Mutating an antibody Fv against pertussis toxin subunit 5

The starting design was an antibody Fv modelled against subunit 5 of pertussis toxin, from Bordetella pertussis.

Starting design: VH: QVQLVQSGAEVKKPGASVKVSCKASGYTFLPYKINWMRQAPGQGLEWMGWIANYDGTTKYADKFQGRVTFTLDTSISTAYMELSRLRSDDTAVYYCARQSRRIRGLLDYWGQGTLVTVSS VL: DVVMTQSPLSLPVTLGQPASISCRSSQSLLYDDGDTYLHWYLQKPGQSPQLLIYKVSNRFSGVPDRFSGSGSGTDFTLKISRVEAEDVGVYYCMQGVQYPYTFGQGTKLEIK

Target: GLPTHLYKNFTVQELALKLKGKNQEFCLTAFMSGRSLVRACLSDAGHEHDTWFDTMLGFAISAYALKSRIALTVEDSPYPGTPGDLLELQICPLNGYCE

Here is the predicted structure of the unmutated complex.
């Protein structure tokens, strides 16, 4: 299977939303000083009533707007150079760190 | 290292019910759907439906509507399929599979299968 | 329902020779996003199905490059450039466009 990775105490540097037909995809770029940038995307893949997509997008927007530290779980892509799949997103405690 | 491990083979009498488990490991369970298929002896594959791990919504193929129920125990990353009022033609290997988030209708990782035999 | 029809249903092949499997759908598998959702699986003897090709022509991780897929609309082909012993099993095409998701009848590849 494809590896998953947990990245703690990053911040959202960039957030983008795009459409492909009826499908939606958002991507984020996460930053932490001294670490490589992490890019991850989530697609609704044409799924009807995809509450996971909507919830995750809302969480990502909030993290970006608040400039919060986050923890994110990303599954590697099978294609070199493409972003991984964003599986989990946690907003860390206000003025604190994810443990 | 994505793994789906199903419960063991079952022998049932007509009219009974069977519940098959599908335990996921090696990936984050909640963002995905689990699909269920079956394969009668010497036959092809038949899609039964899916359950969305993140909110518990289900889609059942019309053929199974009213006889099949998909459930979850998300605390142990496990999906269940229960088929009721069993008939001899329900004898099959039942599979769970993870649905890709990237690609419509793609079943990228499959469980090992569970043989259910329905006989008098 | 979208009917998926494979040919041949039985495919004996000499080791090292090419093999070709046809899959035809009763409706176009082109989706409104511009992609075609036709997938191929291999079920080796005694095993569960495993993903080979997704969206007509894309090899899944770990699938050897002797496997290739092509086609559009309703007509699709899986090719194996040089058959190896490990390729024995039943090949299924599947459409992911609309419910119920449906599979072809299967093509049993065996070494003669």
């Amino acid at each position: 299977g494809l590896p998953t990775h947990l990245y703690k105490n990053f911040t959202v540097q960039e957030l983008a939303l795009k459409l492909k037909g009826k499908n939606q995809e958002f991507c984020l770029t996460a930053f932490m000083s001294g670490r490589s940038l992490v890019r991850a995307c989530l697609s609704d893949a044409g799924h009807e009533h995809d509450t996971w997509f909507d919830t995750m997008l809302g969480f990502a927007i909030s993290a970006y707007a608040l400039k919060s530290r986050i923890a994110l779980t990303v599954e590697d892509s099978p294609y070199p150079g493409t972003p991984g799949d964003l599986l989990e997103l946690q907003i860390c405690p206000l003025n604190g760190y994810c443990e | 290292q994505v793994q789906l491990v199903q419960s063991g083979a079952e022998v049932k009498k007509p009219g009974a019910s069977v519940k098959v488990s599908c335990k996921a490991s090696g990936y984050t369970f909640l963002p995905y759907k689990i699909n269920w298929m079956r394969q009668a002896p010497g036959q092809g594959l038949e899609w039964m439906g899916w359950i969305a791990n993140y909110d518990g919504t289900t889609k059942y193929a019309d053929k199974f509507q009213g006889r099949v129920t998909f459930t979850l125990d998300t605390s142990i990353s496990t999906a269940y399929m229960e088929l009721s009022r069993l008939r001899s033609d329900d004898t099959a290997v039942y599979y769970c599979a993870r649905q890709s988030r990237r690609i419509r209708g793609l079943l990228d990782y499959w469980g090992q299968g569970t043989l259910v035999t329905v006989s008098s | 329902d979208v009917v998926m029809t494979q040919s041949p249903l039985s495919l004996p092949v000499t080791l090292g020779q090419p093999a070709s499997i046809s899959c035809r759908s009763s409706q176009s598998l082109l989706y409104d996003d511009g992609d075609t959702y036709l997938h191929w699986y291999l079920q080796k003897p005694g095993q569960s199905p495993q993903l080979l090709i997704y969206k007509v022509s894309n090899r899944f991780s770990g699938v050897p490059d002797r496997f290739s897929g092509s086609g559009s609309g309703t007509d699709f082909t899986l090719k194996i450039s040089r058959v190896e012993a490990e390729d024995v099993g039943v090949y299924y095409c599947m459409q992911g466009v609309q419910y119920p998701y449906t599979f072809g009848q299967g093509t049993k590849l065996e070494i003669k």

Every structure and every verdict on binding here was computed, not measured. Binder residues carry H: (heavy chain) or L: (light chain), target residues have no prefix, and numbering is sequential along each chain.

CDR-H3 made salt bridges from H:R98 to E75, H:R101 to D50 and H:R102 to D85. CDR-H1 and CDR-H2 lay against H47, L87 and the helical residues T51 and W52. The light chain reached K22, N23 and Y79.

Trial 1. H:R102L replaced the arginine that paired with D85 and hydrogen-bonded to the P83 backbone, and L:Y54M replaced a framework tyrosine hydrogen-bonded to Y79. The pair was predicted to weaken binding and was dropped. Leucine still touched D85 and methionine lay against P78 and Y79, but neither could make the old polar bonds, which probably explained the loss.

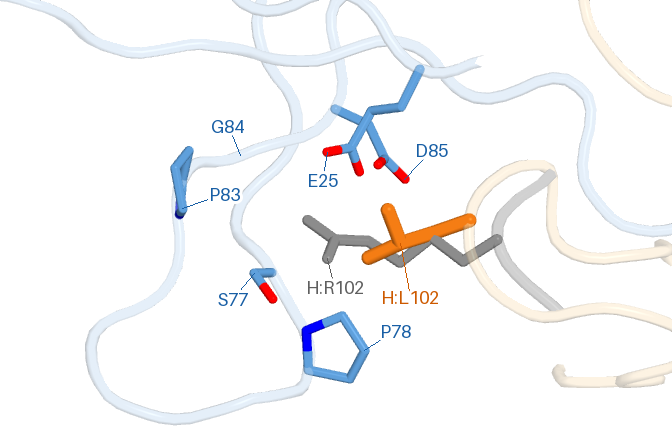
H:R102L near P83, G84 and D85, with the old side chain gray, the new one orange and target residues blue. Dashes in these pictures mark polar contacts in a single prediction; the text counts only contacts that most of the models share.

Trial 2. H:K33Q changed a CDR-H1 lysine hydrogen-bonded to H47, and H:Y54F changed a CDR-H2 tyrosine resting on W52. Predicted binding was about the same, so the start remained the running best. Glutamine touched H47 without the hydrogen bond, while phenylalanine spread across T51, W52 and T55. Either both mutations mattered little or their effects cancelled.

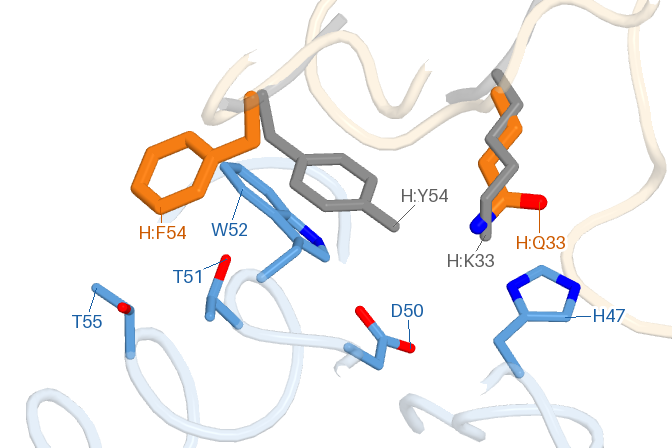
H:Y54F and H:K33Q with H47, T51, W52 and T55.

Trial 3. H:K33S shortened the same neighbour of H47, and H:Y109T removed a CDR-H3 ring lying against G1. Together they were predicted to destabilize the complex and were not kept. Serine scarcely reached H47 and threonine made no lasting contact, suggesting that these side chains were too short to maintain the packing.

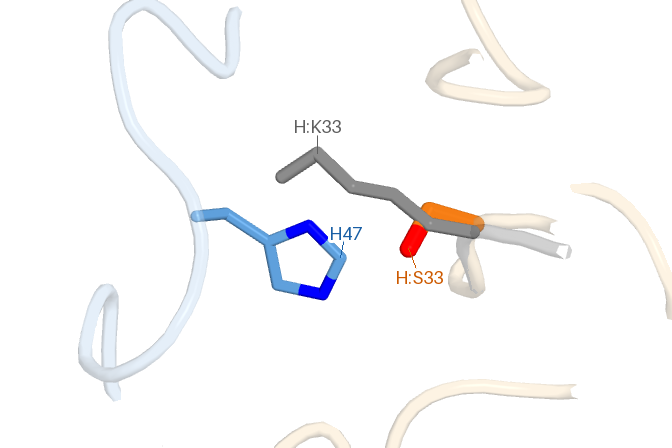
H:K33S beside H47.

Trial 4. H:K33Q, beside H47, was combined with H:N53L, H:D108L and L:F60I, at positions with no stable target contact. This set was predicted to strengthen binding and became the running best. H:L108 in CDR-H3 and L:I60 in CDR-L2 both settled against P78 and Y79, H:Q33 hydrogen-bonded to H47, and H:L53 made no lasting contact. Covering the proline and tyrosine rings with aliphatic side chains was a plausible source of the gain, though no mutation was isolated.

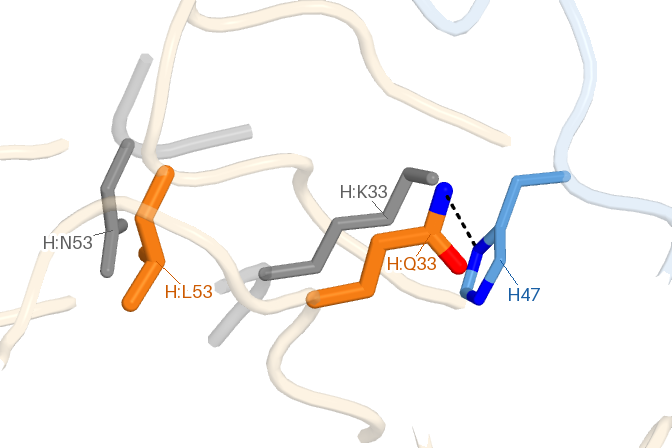
H:K33Q and H:N53L, shown with H47.

Trial 5. H:Y54F alone altered a tyrosine that now hydrogen-bonded to D50 as well as touching W52. The modelled stability hardly moved, and tyrosine stayed. Phenylalanine gave up the D50 bond but contacted T51 and W52, so the hydroxyl appeared dispensable while the ring remained.

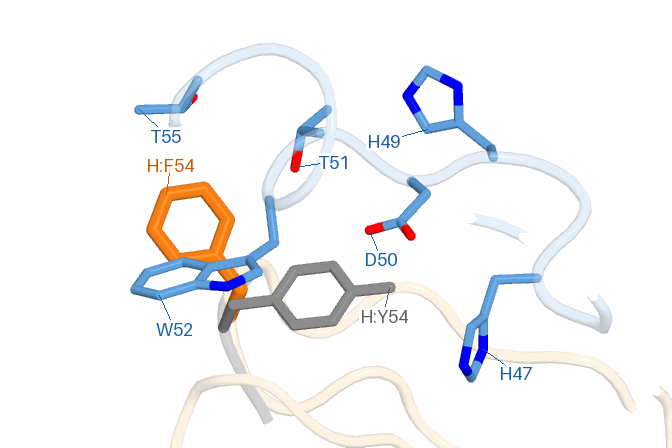
H:Y54F near D50, T51 and W52.

Trial 6. H:R101T replaced an arginine that lay along L42 and H47, hydrogen-bonded to the S43 backbone and paired with D50. It was predicted to weaken binding severely and was discarded. Threonine made only a hydrogen bond from its backbone to S43. The site probably needed both arginine's length, for packing, and its positive charge, for D50.

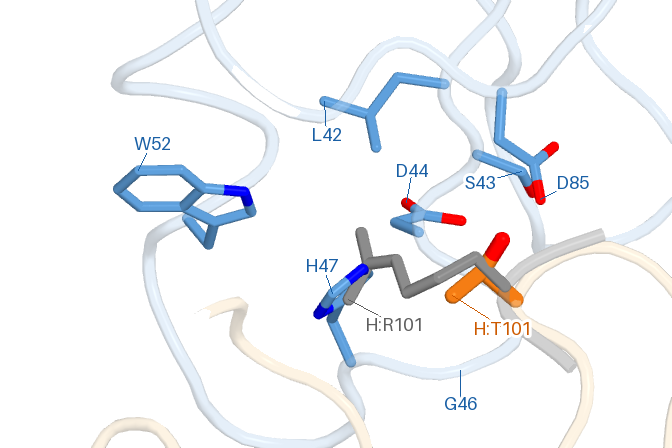
H:R101T among L42, S43 and H47.

Trial 7. H:Y54F, at the D50 and W52 contact, was paired with L:V97Y, at a CDR-L3 position that did not engage the target. Predicted binding was essentially unchanged, and neither was retained. Phenylalanine again met T51 and W52. The new tyrosine found no steady partner, so its bulk apparently added nothing.

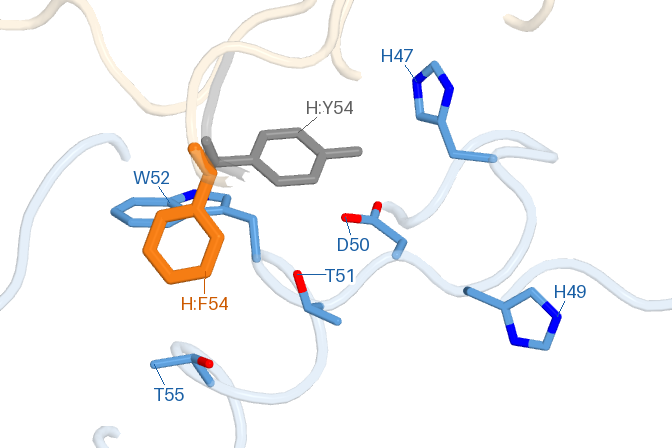
H:Y54F with D50, T51, W52 and T55.

Trial 8. L:Y31L replaced a CDR-L1 tyrosine that only grazed N23. The complex was predicted to be about as stable, leaving the running best in place. Leucine had no persistent contact, and the links from L:D33 to N23 and L:D35 to K20 disappeared. This edge of the interface seemed tolerant of change.

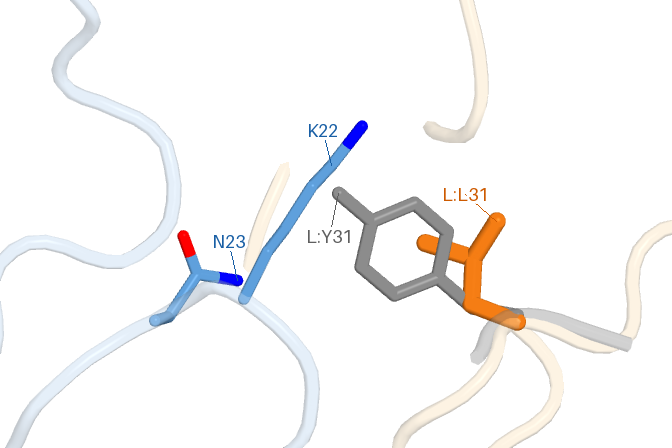
L:Y31L beside K22 and N23.

Trial 9. H:P31L and H:Y32H changed CDR-H1 residues that between them contacted W52, L87 and E75. In CDR-H3, H:R102Y removed the arginine engaging Y79, P83, G84 and D85, and H:R104T the one touching G46. The four were predicted to destabilize the complex greatly and were dropped. The binder could not be placed reliably, so new contacts could not be read. Losing the D85 salt bridge may have contributed, but the cause could not be assigned.

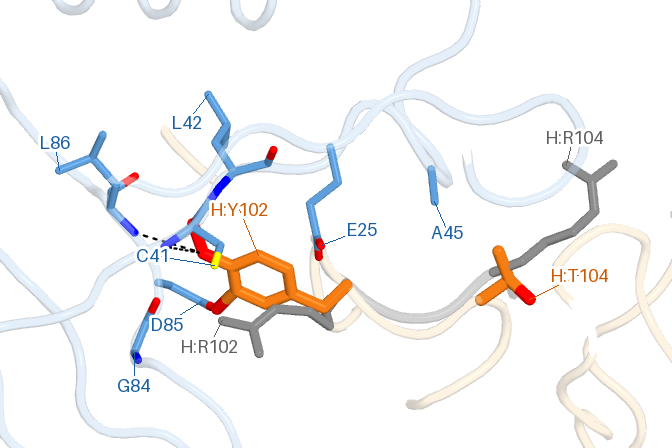
H:R102Y and H:R104T with A45, G84 and D85.

Trial 10. H:R101P replaced the arginine contacting L42, S43, H47 and D50, while L:I60F restored phenylalanine where isoleucine had covered P78 and Y79. Binding was predicted to weaken sharply, and the running best stood. The binder shifted, leaving proline against D85 and phenylalanine against the target's L2. As in trial 6, losing the arginine was the likely main cost, although the reversion may have added to it.

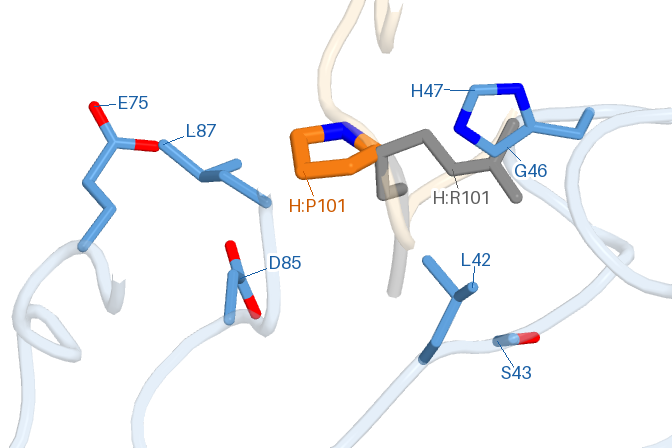
H:R101P with L42, S43, H47 and D85.

Trial 11. H:P31R replaced the proline against W52 and L87, and H:Q33H the glutamine hydrogen-bonded to H47. The pair was predicted to stabilize the complex and was carried forward. Arginine touched W52 and bonded to the L87 backbone, while histidine rested against H47 and bonded to it through its own backbone. H:R101 also gained main-chain hydrogen bonds with A45 and G46, suggesting a closer fit to that target loop.

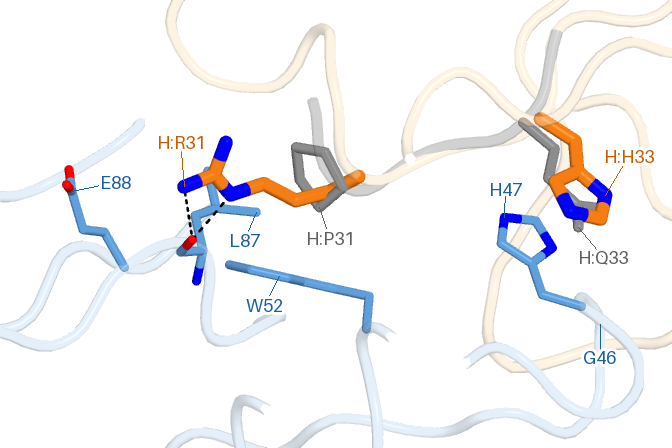
H:P31R and H:Q33H with G46, H47, W52 and L87.

Trial 12. H:R31P put proline back in place of the arginine contacting W52 and L87. This was predicted to strengthen binding slightly and became the running best. Proline kept the W52 contact, and H:Y32 regained a hydrogen bond to E75 lost in trial 11, perhaps because the loop was stiffer. The design now differed from that of trial 4 only by H:Q33H, which credited the preceding gain to histidine.

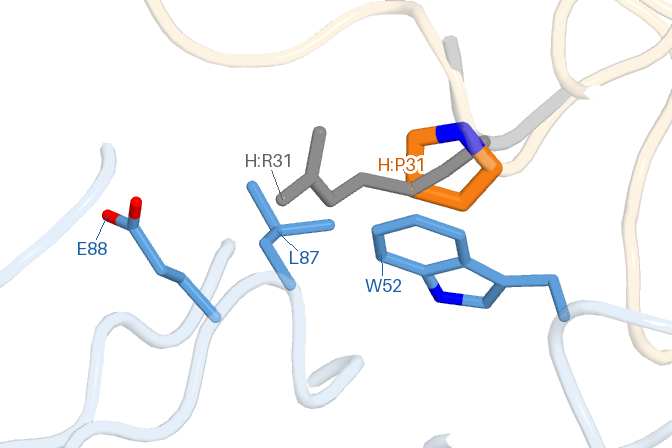
H:R31P near W52, L87 and E88.

Trial 13. H:W50K replaced a CDR-H2 tryptophan that just brushed E48, and L:I60L altered the isoleucine on P78 and Y79. No appreciable change in binding was predicted, so neither was adopted. Lysine formed a salt bridge with E48, and leucine preserved the packing. The new bridge may have been offset by contacts lost with E75, H47 and W52.

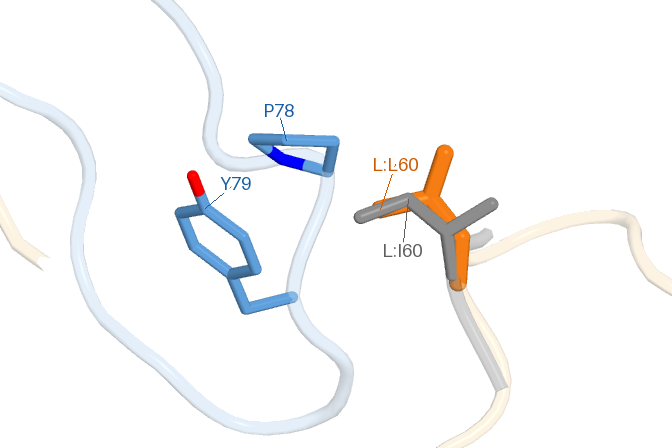
L:I60L beside P78 and Y79.

Trial 14. H:P31K and H:Y54S changed two residues on W52, the tyrosine also bonding to D50. H:D55S changed a marginal neighbour of H49 and T51, and H:Q99H a CDR-H3 contact with G46 and H47. The combination was predicted to weaken binding and was set aside. Lysine touched W52 and L87, the serines bonded to D50 and the H49 backbone, and histidine lay against G46 and H47 without glutamine's hydrogen bond. Losing the aromatic ring on W52 was one possible cause among several.

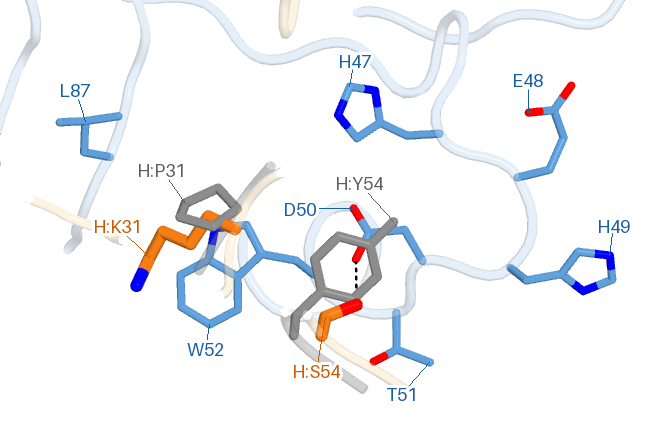
H:P31K and H:Y54S with D50, W52 and L87.

Trial 15. H:H33Q reverted the histidine against H47, and H:L108Y enlarged the leucine on P78 and Y79. They were predicted to destabilize the complex strongly and were not kept. Glutamine still bonded to H47, but tyrosine touched only P78, and H:R101 lost its main-chain bonds with A45 and G46. Undoing the histidine gain probably explained part of the loss, and a poorly fitting tyrosine may have deepened it.

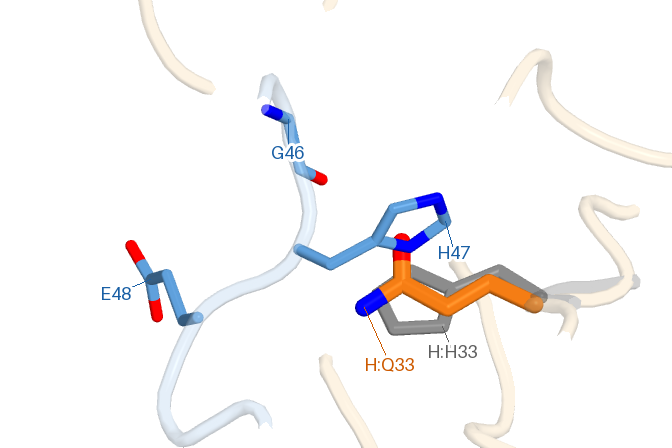
H:H33Q beside G46, H47 and E48.

The overall best was the design from trial 12, predicted to bind far more strongly than the start, with a confidently modelled interface. It carried H:K33H, H:N53L, H:D108L and L:F60I.

Final design: VH: QVQLVQSGAEVKKPGASVKVSCKASGYTFLPYHINWMRQAPGQGLEWMGWIALYDGTTKYADKFQGRVTFTLDTSISTAYMELSRLRSDDTAVYYCARQSRRIRGLLLYWGQGTLVTVSS VL: DVVMTQSPLSLPVTLGQPASISCRSSQSLLYDDGDTYLHWYLQKPGQSPQLLIYKVSNRISGVPDRFSGSGSGTDFTLKISRVEAEDVGVYYCMQGVQYPYTFGQGTKLEIK

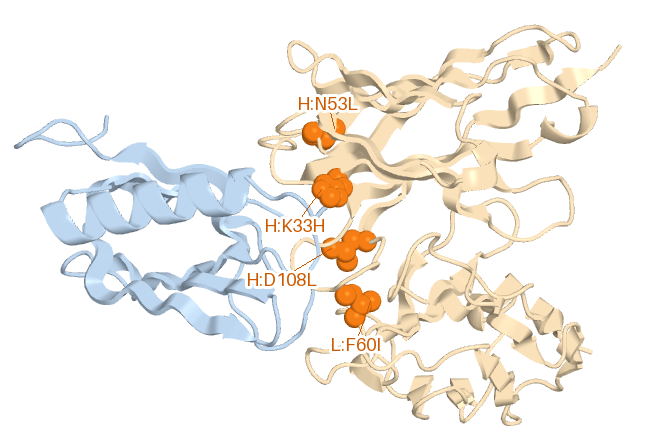
The whole final complex, with the target pale blue, the binder pale orange and side chains that differ from the start as orange spheres.

Against this target, the predictions favored CDR-H3 arginines that meet acidic residues and backbone groups together: H:R101 at D50 most clearly, and probably H:R102 at D85. They favored histidine at H:33 against H47 and, slightly, proline over arginine at H:31. Aliphatic side chains at H:108 and L:60 appeared to suit P78 and Y79, though they were only tested in combinations, and either tyrosine or phenylalanine served at H:54 against W52. The predictions argued against replacing H:R101 and, less directly, against replacing H:R102, shrinking H:33 or H:54 to serine, or putting tyrosine at H:108.